The nanobody covered a surface of a Roadblock/LAMTOR2 domain-containing protein made up of an exposed loop, an adjacent alanine-rich helix and a spot near the N-terminus. Every structure and binding effect described here came from computation, with nothing measured.

Target sequence: MDYDALAAELRKLRENVSGVTDTVIAATDGIPILTDVAKRVEPAHISALAAADLGIARQAAEVIGLGKLSQTVVFGSAGYMAVYAIGGMSLMVVLGDEGLNLGRLIYETRPVIERVNSILAS

Starting nanobody: QVQLVESGGGVVQAGGSLRLSCAASGSTSNIYIMAWYRQAPGNVRRLVAAINAASGRSNYEDSVRGRFTISRDNAENTVSLQMNSLKPEDTAIYYCNVLTFSTAAGPFDSSWGQGTQVTVSS

Predicted structure:
Amino acid sequence: MDYDALAAELRKLRENVSGVTDTVIAATDGIPILTDVAKRVEPAHISALAAADLGIARQAAEVIGLGKLSQTVVFGSAGYMAVYAIGGMSLMVVLGDEGLNLGRLIYETRPVIERVNSILAS
Amino acid sequence: QVQLVESGGGVVQAGGSLRLSCAASGSTSNIYIMAWYRQAPGNVRRLVAAINAASGRSNYEDSVRGRFTISRDNAENTVSLQMNSLKPEDTAIYYCNVLTFSTAAGPFDSSWGQGTQVTVSS
């Protein structure tokens, strides 16, 4: 596992997308792999919630017929939690404050997800 | 409901070792993730290590990787943190955290111990 490469990807995402406060890469079993946290201090709890959220969203997409899940986003009054599937066994959580530009985030995360997936697979 | 009791903290010289233990009691059949966090003076509580109760998969923050080992005893519902090669910067209050699958509305319940002090003198 190349933890330095993962850390560089998370740092670049935070630098490129204004409003990103925390990023977590985790396994779908709820265990954090790498964290870049500034505001949120419970990465194990966040990883568990994100894994459950992703599982519910995948089943919803299947039952309703939406195709393969790409992401799920929780919109709150004080910020956002976006969860992205990475391969079959991993996920990325991006936390943002109320100033997060969600459209910019979606654009910037596409290449990040691919690079992170490649790093986790190697 | 899960009740957590930490033990094993104390004062140790740099380079030394300590083993922290956290005994879980109550409704322990639904444990999902067990973790250790620490809070240094003037800082927020940060994740140190986490372990998935079913698979035994674990992970660590970068600064303790290779020095600390999280482990679980299924028979005693105990999670331990073996801390080797201790440094003064490891000085903190260490907290045990357990996530259980909720039988109510939420996916997880989070339980915390009261903390145990670790002081590493140079």
């Amino acid at each position: 596992m190349d933890y330095d490469a993962l850390a560089a990807e998370l740092r670049k995402l935070r630098e490129n997308v204004s409003g990103v406060t925390d990023t977590v890469i985790a396994a779908t079993d709820g265990i954090p792999i790498l964290t870049d946290v500034a505001k949120r201090v419970e990465p194990a709890h966040i990883s568990a919630l994100a894994a459950a959220d992703l599982g519910i969203a995948r089943q919803a997409a299947e039952v309703i017929g939406l195709g393969k899940l790409s992401q799920t986003v929780v919109f709150g009054s004080a910020g956002y939690m976006a969860v992205y599937a990475i391969g079959g066994m991993s996920l990325m959580v991006v936390l943002g404050d109320e100033g997060l530009n969600l459209g910019r985030l979606i654009y910037e995360t596409r290449p990040v997800i691919e690079r992170v997936n490649s790093i986790l697979a190697s | 409901q899960v009740q957590l009791v930490e033990s094993g903290g104390g004062v140790v010289q740099a380079g030394g070792s300590l083993r922290l233990s956290c005994a879980a009691s109550g409704s322990t059949s639904n444990i999902y993730i067990m973790a250790w966090y620490r809070q240094a003076p003037g800082n927020v509580r940060r994740l140190v290590a986490a372990i998935n109760a079913a698979s035994g998969r674990s992970n660590y923050e970068d600064s303790v990787r290779g020095r600390f080992t999280i482990s679980r005893d299924n028979a005693e519902n105990t999670v331990s943190l073996q801390m080797n090669s201790l440094k003064p910067e490891d000085t903190a209050i260490y907290y045990c955290n357990v996530l259980t699958f909720s039988t109510a509305a939420g996916p997880f319940d989070s339980s915390w111990g009261q903390g145990t002090q670790v002081t590493v003198s140079s």

Residues are numbered sequentially along each chain, without an antibody numbering scheme. In the starting model, the nanobody's CDR1 and CDR2 met the target loop from Asp29 to Pro32, CDR3 lay against the helix from His45 to Ala52, and framework residues reached target Tyr3 and Glu42 to Ala44. Each variant was made from and compared with the template, meaning the best design up to that point.

## Variant 1: N59R/S110K

Nanobody Asn59 hydrogen-bonded to the backbone of target Pro32, while Ser110 in CDR3 grazed target Glu42 and His45. The pair was predicted to impair binding severely, and no reliable complex emerged. Both replacements are long and positively charged, and either may have been hard to fit where a short polar residue had been.

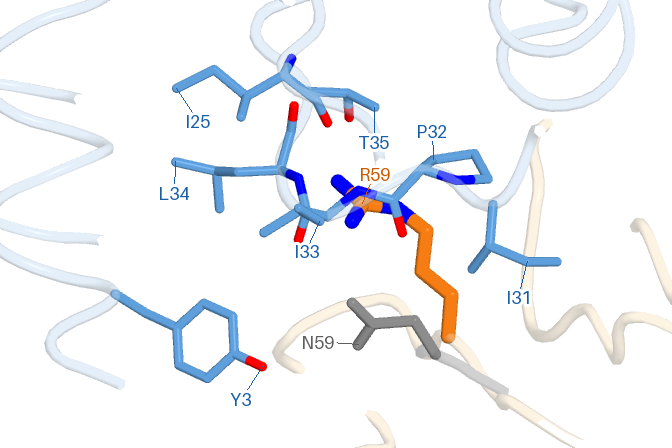
N59R overlaid on the template's pose near target Ile31, Pro32 and Ile33, with the old side chain gray, the new one orange and target residues blue. The close-ups each come from a single predicted structure, whose polar contacts are dashed; a bond that most other predictions lack is treated as absent in the text.

## Variant 2: A50G/N52S

In CDR2, Ala50 lightly touched target Ile31 and Pro32, and Asn52 packed against Ile31 while hydrogen-bonding to the Asp29 backbone. Predicted binding fell sharply, leaving the pose uncertain. Serine may have been too short to make that bond, or glycine may have loosened the nanobody's strand.

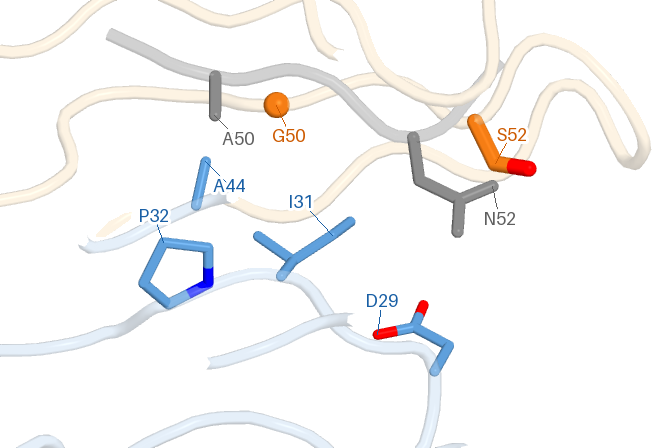
A50G and N52S beside target Asp29, Ile31 and Pro32.

## Variant 3: L99F/S110I

Leu99 in CDR3 rested on target His45, which Ser110 also brushed, along with Glu42. These changes were predicted to impair binding greatly, with no dependable placement of the nanobody. Added hydrophobic bulk at either position could have crowded the start of the target helix.

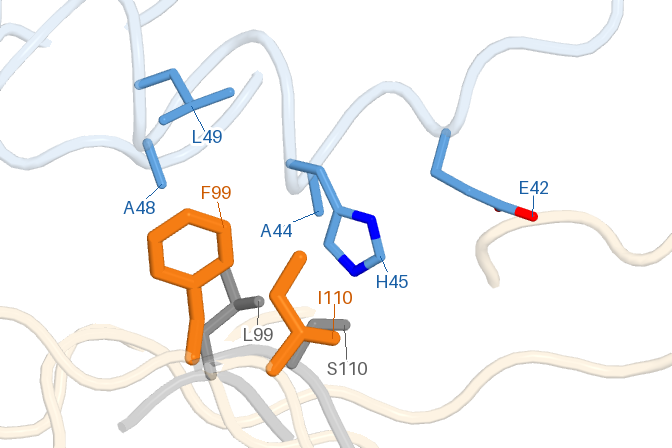
L99F and S110I around target Glu42, Ala44 and His45.

## Variant 4: I33V/I51D

Nanobody Ile33 packed against target Gly30 and Ile31, whereas Ile51 only skimmed Ile31. Modelled binding was much poorer, and the complex could not be placed with confidence. Valine may have thinned the packing on the loop. Alternatively, since this CDR2 isoleucine usually faces a nanobody's core, aspartate may have buried a charge.

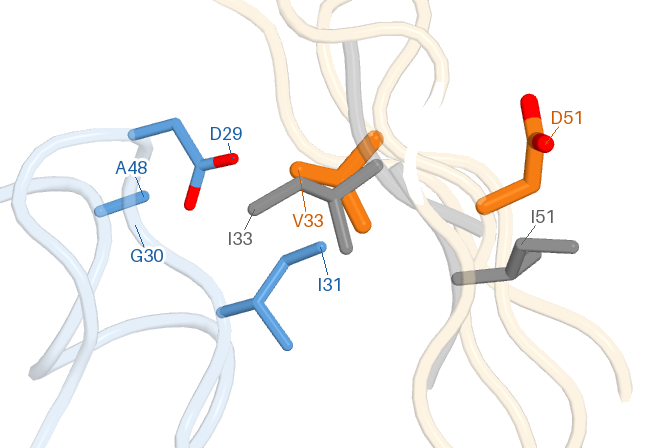
I33V and I51D near target Asp29, Gly30 and Ile31.

## Variant 5: L99F

This time only Leu99, the nanobody residue lying on target His45, was replaced. Phenylalanine alone was predicted to impair binding heavily, again without a credible pose. Its rigid ring was probably too large for the space against the helix, and this change would have sufficed to explain variant 3.

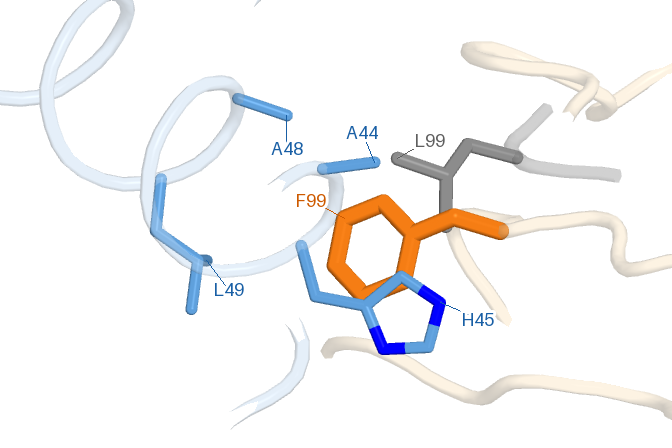
L99F facing target Ala44, His45, Ala48 and Leu49.

## Variant 6: L99P/P107R

Both original CDR3 residues touched the target helix, Leu99 at His45 and Pro107 at Leu49. The prediction was a large loss of binding, with no settled arrangement of the chains. Proline at 99 removes a backbone NH and might have distorted the base of CDR3, though the arginine could also have contributed.

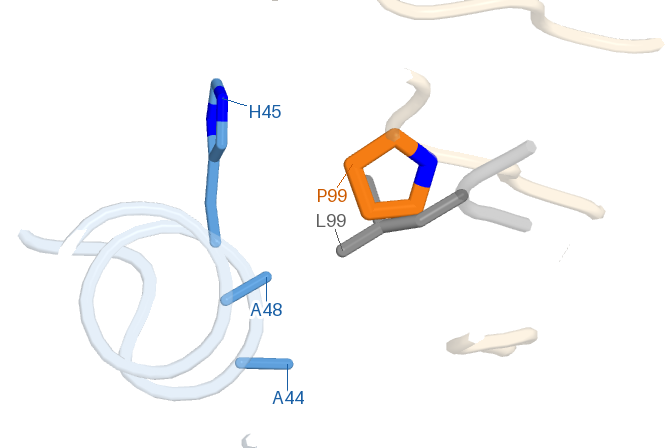
L99P next to target Ala44, His45 and Ala48.

## Variant 7: N52W/S58R

Nanobody Asn52 bonded to the backbone of target Asp29 and leaned on Ile31, which Ser58 scarcely reached. Together the changes were predicted to impair binding badly, and the docking was unreliable. Tryptophan seems the likelier cause, as it put a bulky ring in place of a close polar contact, but it was not tested alone.

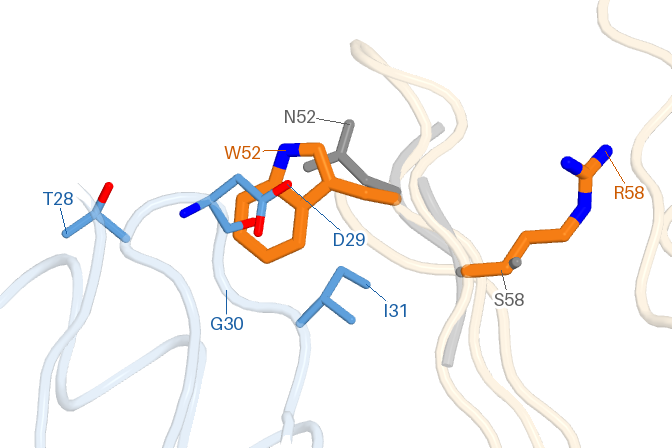
N52W and S58R superimposed on the template's pose, with target Thr28 to Ile31.

## Variant 8: L99R/P107T

The changes again replaced nanobody Leu99, on target His45, and Pro107, on Leu49. Computed binding was far weaker, and no convincing complex formed. Arginine could in principle pair with nearby target Glu42, but its length may have been awkward against the helix. The threonine's share remained unknown.

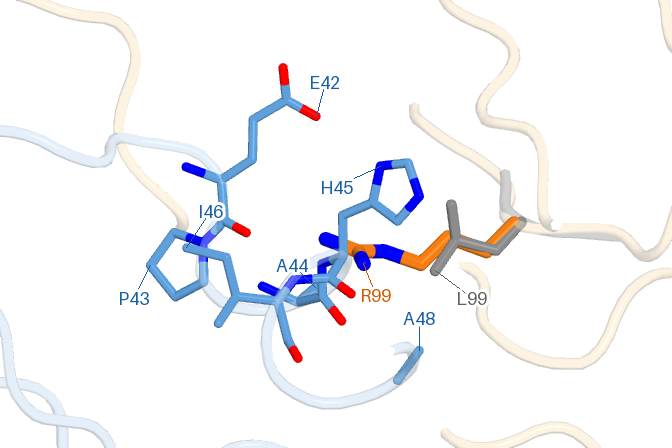
L99R laid over the template's pose, among target Glu42, Ala44, His45 and Ala48.

## Variant 9: S58N

Ser58 in CDR2 had only a marginal contact with target Ile31. Asparagine was predicted to leave binding essentially unchanged, and the template stayed as it was. The new residue touched Ile31 just as faintly, suggesting a peripheral position with room for another small polar side chain.

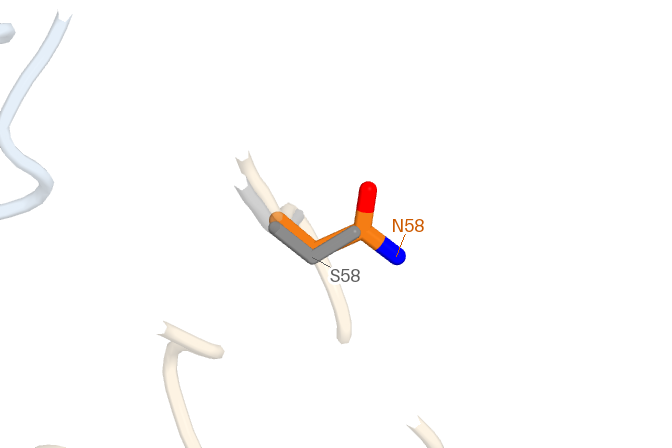
S58N, with no target residue close enough to be drawn.

## Variant 10: Y32L/N59R

Tyr32 in CDR1 hydrogen-bonded to the backbone of target Asp29 and packed on Ala48, while Asn59 bonded to the Pro32 backbone. This combination was predicted to impair binding drastically and gave no trustworthy pose. Leucine has no polar group to replace the tyrosine hydroxyl. N59R also appeared in variant 1, which made it a suspect without isolating it.

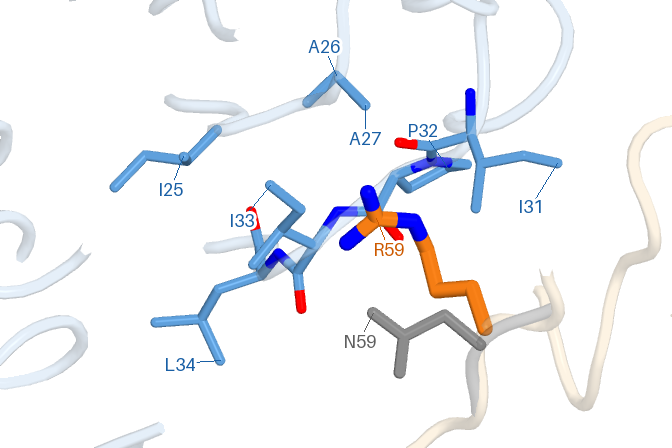
N59R placed on the template's pose, close to target Ile31, Pro32 and Ile33.

## Variant 11: L99N/S110Q

Nanobody Leu99 supplied packing against target His45, with Ser110 at the fringe of His45 and Glu42. Binding was predicted to suffer greatly, and the nanobody's position was unresolved. Asparagine may have been too polar for the leucine's site, or glutamine too long for the serine's.

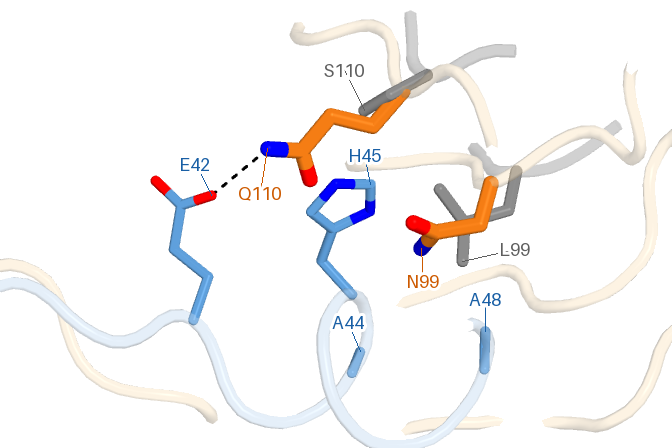
L99N and S110Q by target Glu42, Ala44 and His45.

## Variant 12: L99V/A105G

Leu99 sat on target His45, while Ala105, further along CDR3, had no persistent target contact. The pair was predicted to improve binding and became the template.

Val99 packed against both Ala44 and His45, and Gly105 stayed clear of the target. Elsewhere, nanobody Arg65 gained a hydrogen bond to target Tyr3, and Phe108 gained a backbone hydrogen bond to His45. Ser110 now bonded to Glu42 and packed on His45. A compact hydrophobic valine may have let the helix settle closer, although glycine's flexibility could also have helped CDR3 adjust.

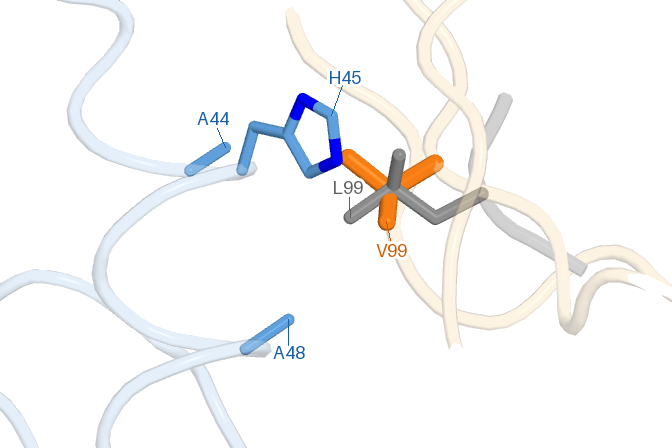
L99V against target Ala44, His45 and Ala48.

## Variant 13: Y32H/S110T

In the new template, Tyr32 bonded to the target's Asp29 backbone and lay on Ala48, while Ser110 bonded to Glu42 and packed on His45. Predicted binding was about the same, so neither change was kept.

His32 only brushed Asp29 and Ala48. Thr110 retained the His45 packing without the Glu42 bond, and nanobody Phe108 lost its backbone bond to His45. The contacts do not explain the steady outcome, but these hydrogen bonds appeared dispensable with such conservative replacements.

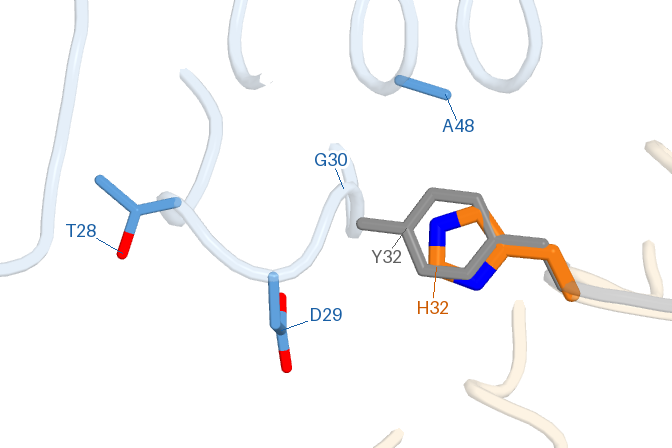
Y32H near target Asp29, Gly30 and Ala48.

## Variant 14: P107D

Pro107 in CDR3 packed against target Leu49. Aspartate was predicted to improve binding, and it joined the template. It made no lasting target contact, so the contacts offer no explanation for the gain. Perhaps a solvent-friendly residue with a freer backbone suited the loop. The result also showed that losing Pro107 need not be costly, casting more suspicion on position 99 in variants 6 and 8.

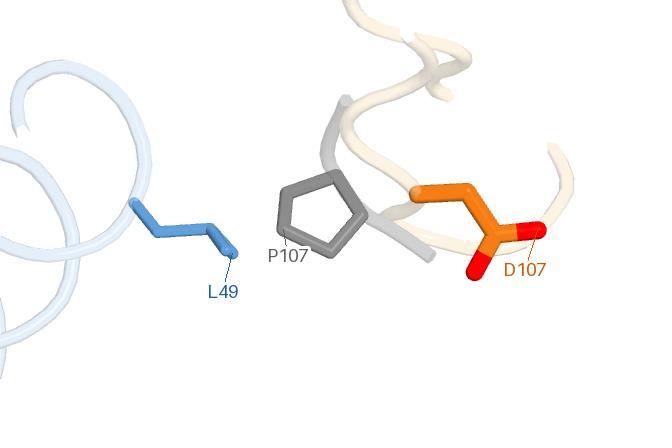
P107D with target Leu49.

## Variant 15: N52S/V99L

Nanobody Asn52 held the target loop through the Asp29 backbone and Ile31, and Val99 packed on Ala44 and His45. The changes were predicted to impair binding severely, with no well-defined complex. Leucine had allowed a pose in the starting design, whereas N52S had also featured in variant 2. That pointed toward the serine, though restoring leucine may have added to the loss.

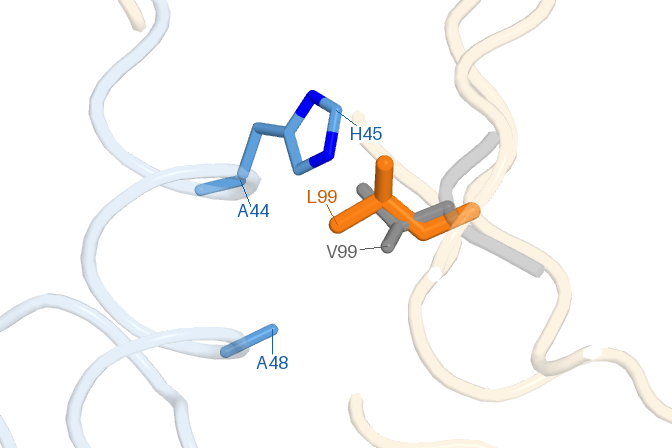
V99L alongside target Ala44, His45 and Ala48.

## Variant 16: F101R/T103S

Neither Phe101 nor Thr103 in CDR3 touched the target consistently. Replacing both was predicted to improve binding, and the pair was carried forward. Arg101 just reached target Ala52, and Ser103 made no stable contact, too little to account for the gain. A more polar CDR3 may have adopted its bound shape more readily, but the two effects were not separated.

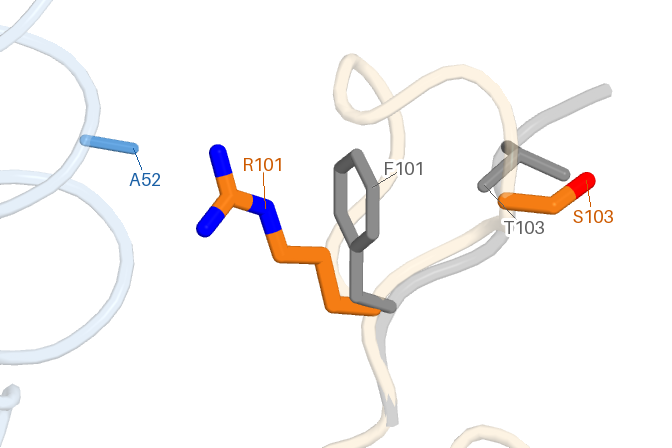
F101R and T103S, shown with target Ala52.

## Variant 17: I51Y/S110G

Nanobody Ile51 grazed target Ile31, while Ser110 hydrogen-bonded to Glu42 and rested on His45. Modelled binding dropped steeply, and no pose could be relied on. Tyrosine may have overfilled the core beneath CDR2, or glycine may have cost packing and rigidity. The missing Glu42 bond alone seemed insufficient, given variant 13.

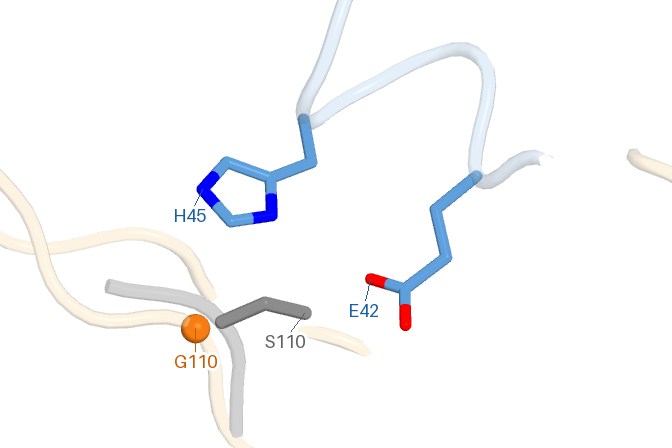
S110G overlaid on the template's pose, beside target Glu42 and His45.

## Variant 18: F108S/S110D

Phe108 in CDR3 spread across target Ala48, Leu49 and Ala52 and made a backbone hydrogen bond to His45. Ser110 engaged Glu42 and His45. The pair was predicted to impair binding greatly, leaving the complex ill-defined. Serine probably left the hydrophobic helix face uncovered, and aspartate may have repelled Glu42.

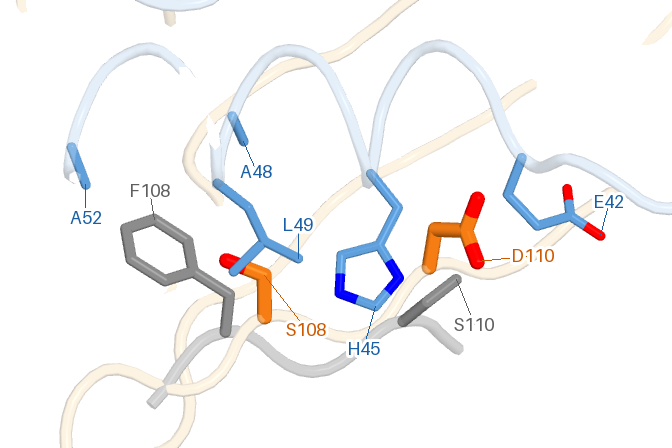
F108S and S110D along target Glu42, His45, Ala48, Leu49 and Ala52.

## The resulting design

The best design overall was variant 16, carrying L99V/F101R/T103S/A105G/P107D, all in CDR3. It was predicted to bind far better than the starting nanobody, with a confidently modelled interface.

Final nanobody: QVQLVESGGGVVQAGGSLRLSCAASGSTSNIYIMAWYRQAPGNVRRLVAAINAASGRSNYEDSVRGRFTISRDNAENTVSLQMNSLKPEDTAIYYCNVVTRSSAGGDFDSSWGQGTQVTVSS

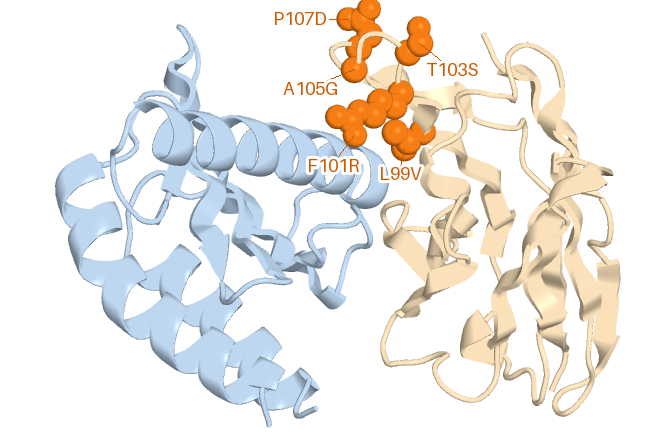
The whole final complex, with the target pale blue, the nanobody pale orange and side chains that differ from the start as orange spheres.

## What the predictions favored against this target

At the target loop, the predictions favored keeping the starting arrangement. Nanobody Asn52 and Asn59 offered short polar groups to the backbone of Asp29 and Pro32, Arg57 formed a salt bridge with Asp29, and Ile33 covered Gly30 and Ile31. Tyr32 bridged the loop and helix, with histidine tolerated there alongside Thr110.

At the helix, they favored a compact hydrophobic residue at nanobody position 99, with valine on target Ala44 and His45. The best design also kept aromatic Phe108 over Ala48, Leu49 and Ala52, and a small hydroxyl side chain at 110 near Glu42. Small or polar residues suited the CDR3 positions with little target contact.

The framework contacts were never varied. They included nanobody Tyr37 and Leu47 around target Pro43, Trp112 on Glu42, and Arg65 on Tyr3. Nanobody Asp62 lay near the like-charged target Asp4, a possible liability that went untested.

The clearest thing to avoid was phenylalanine at nanobody position 99. With less certainty, because the changes came in pairs, the predictions also disfavored proline or polar residues at 99, replacing Ile51, Asn52, Asn59 or Phe108, and putting bulky, charged or glycine residues at 110.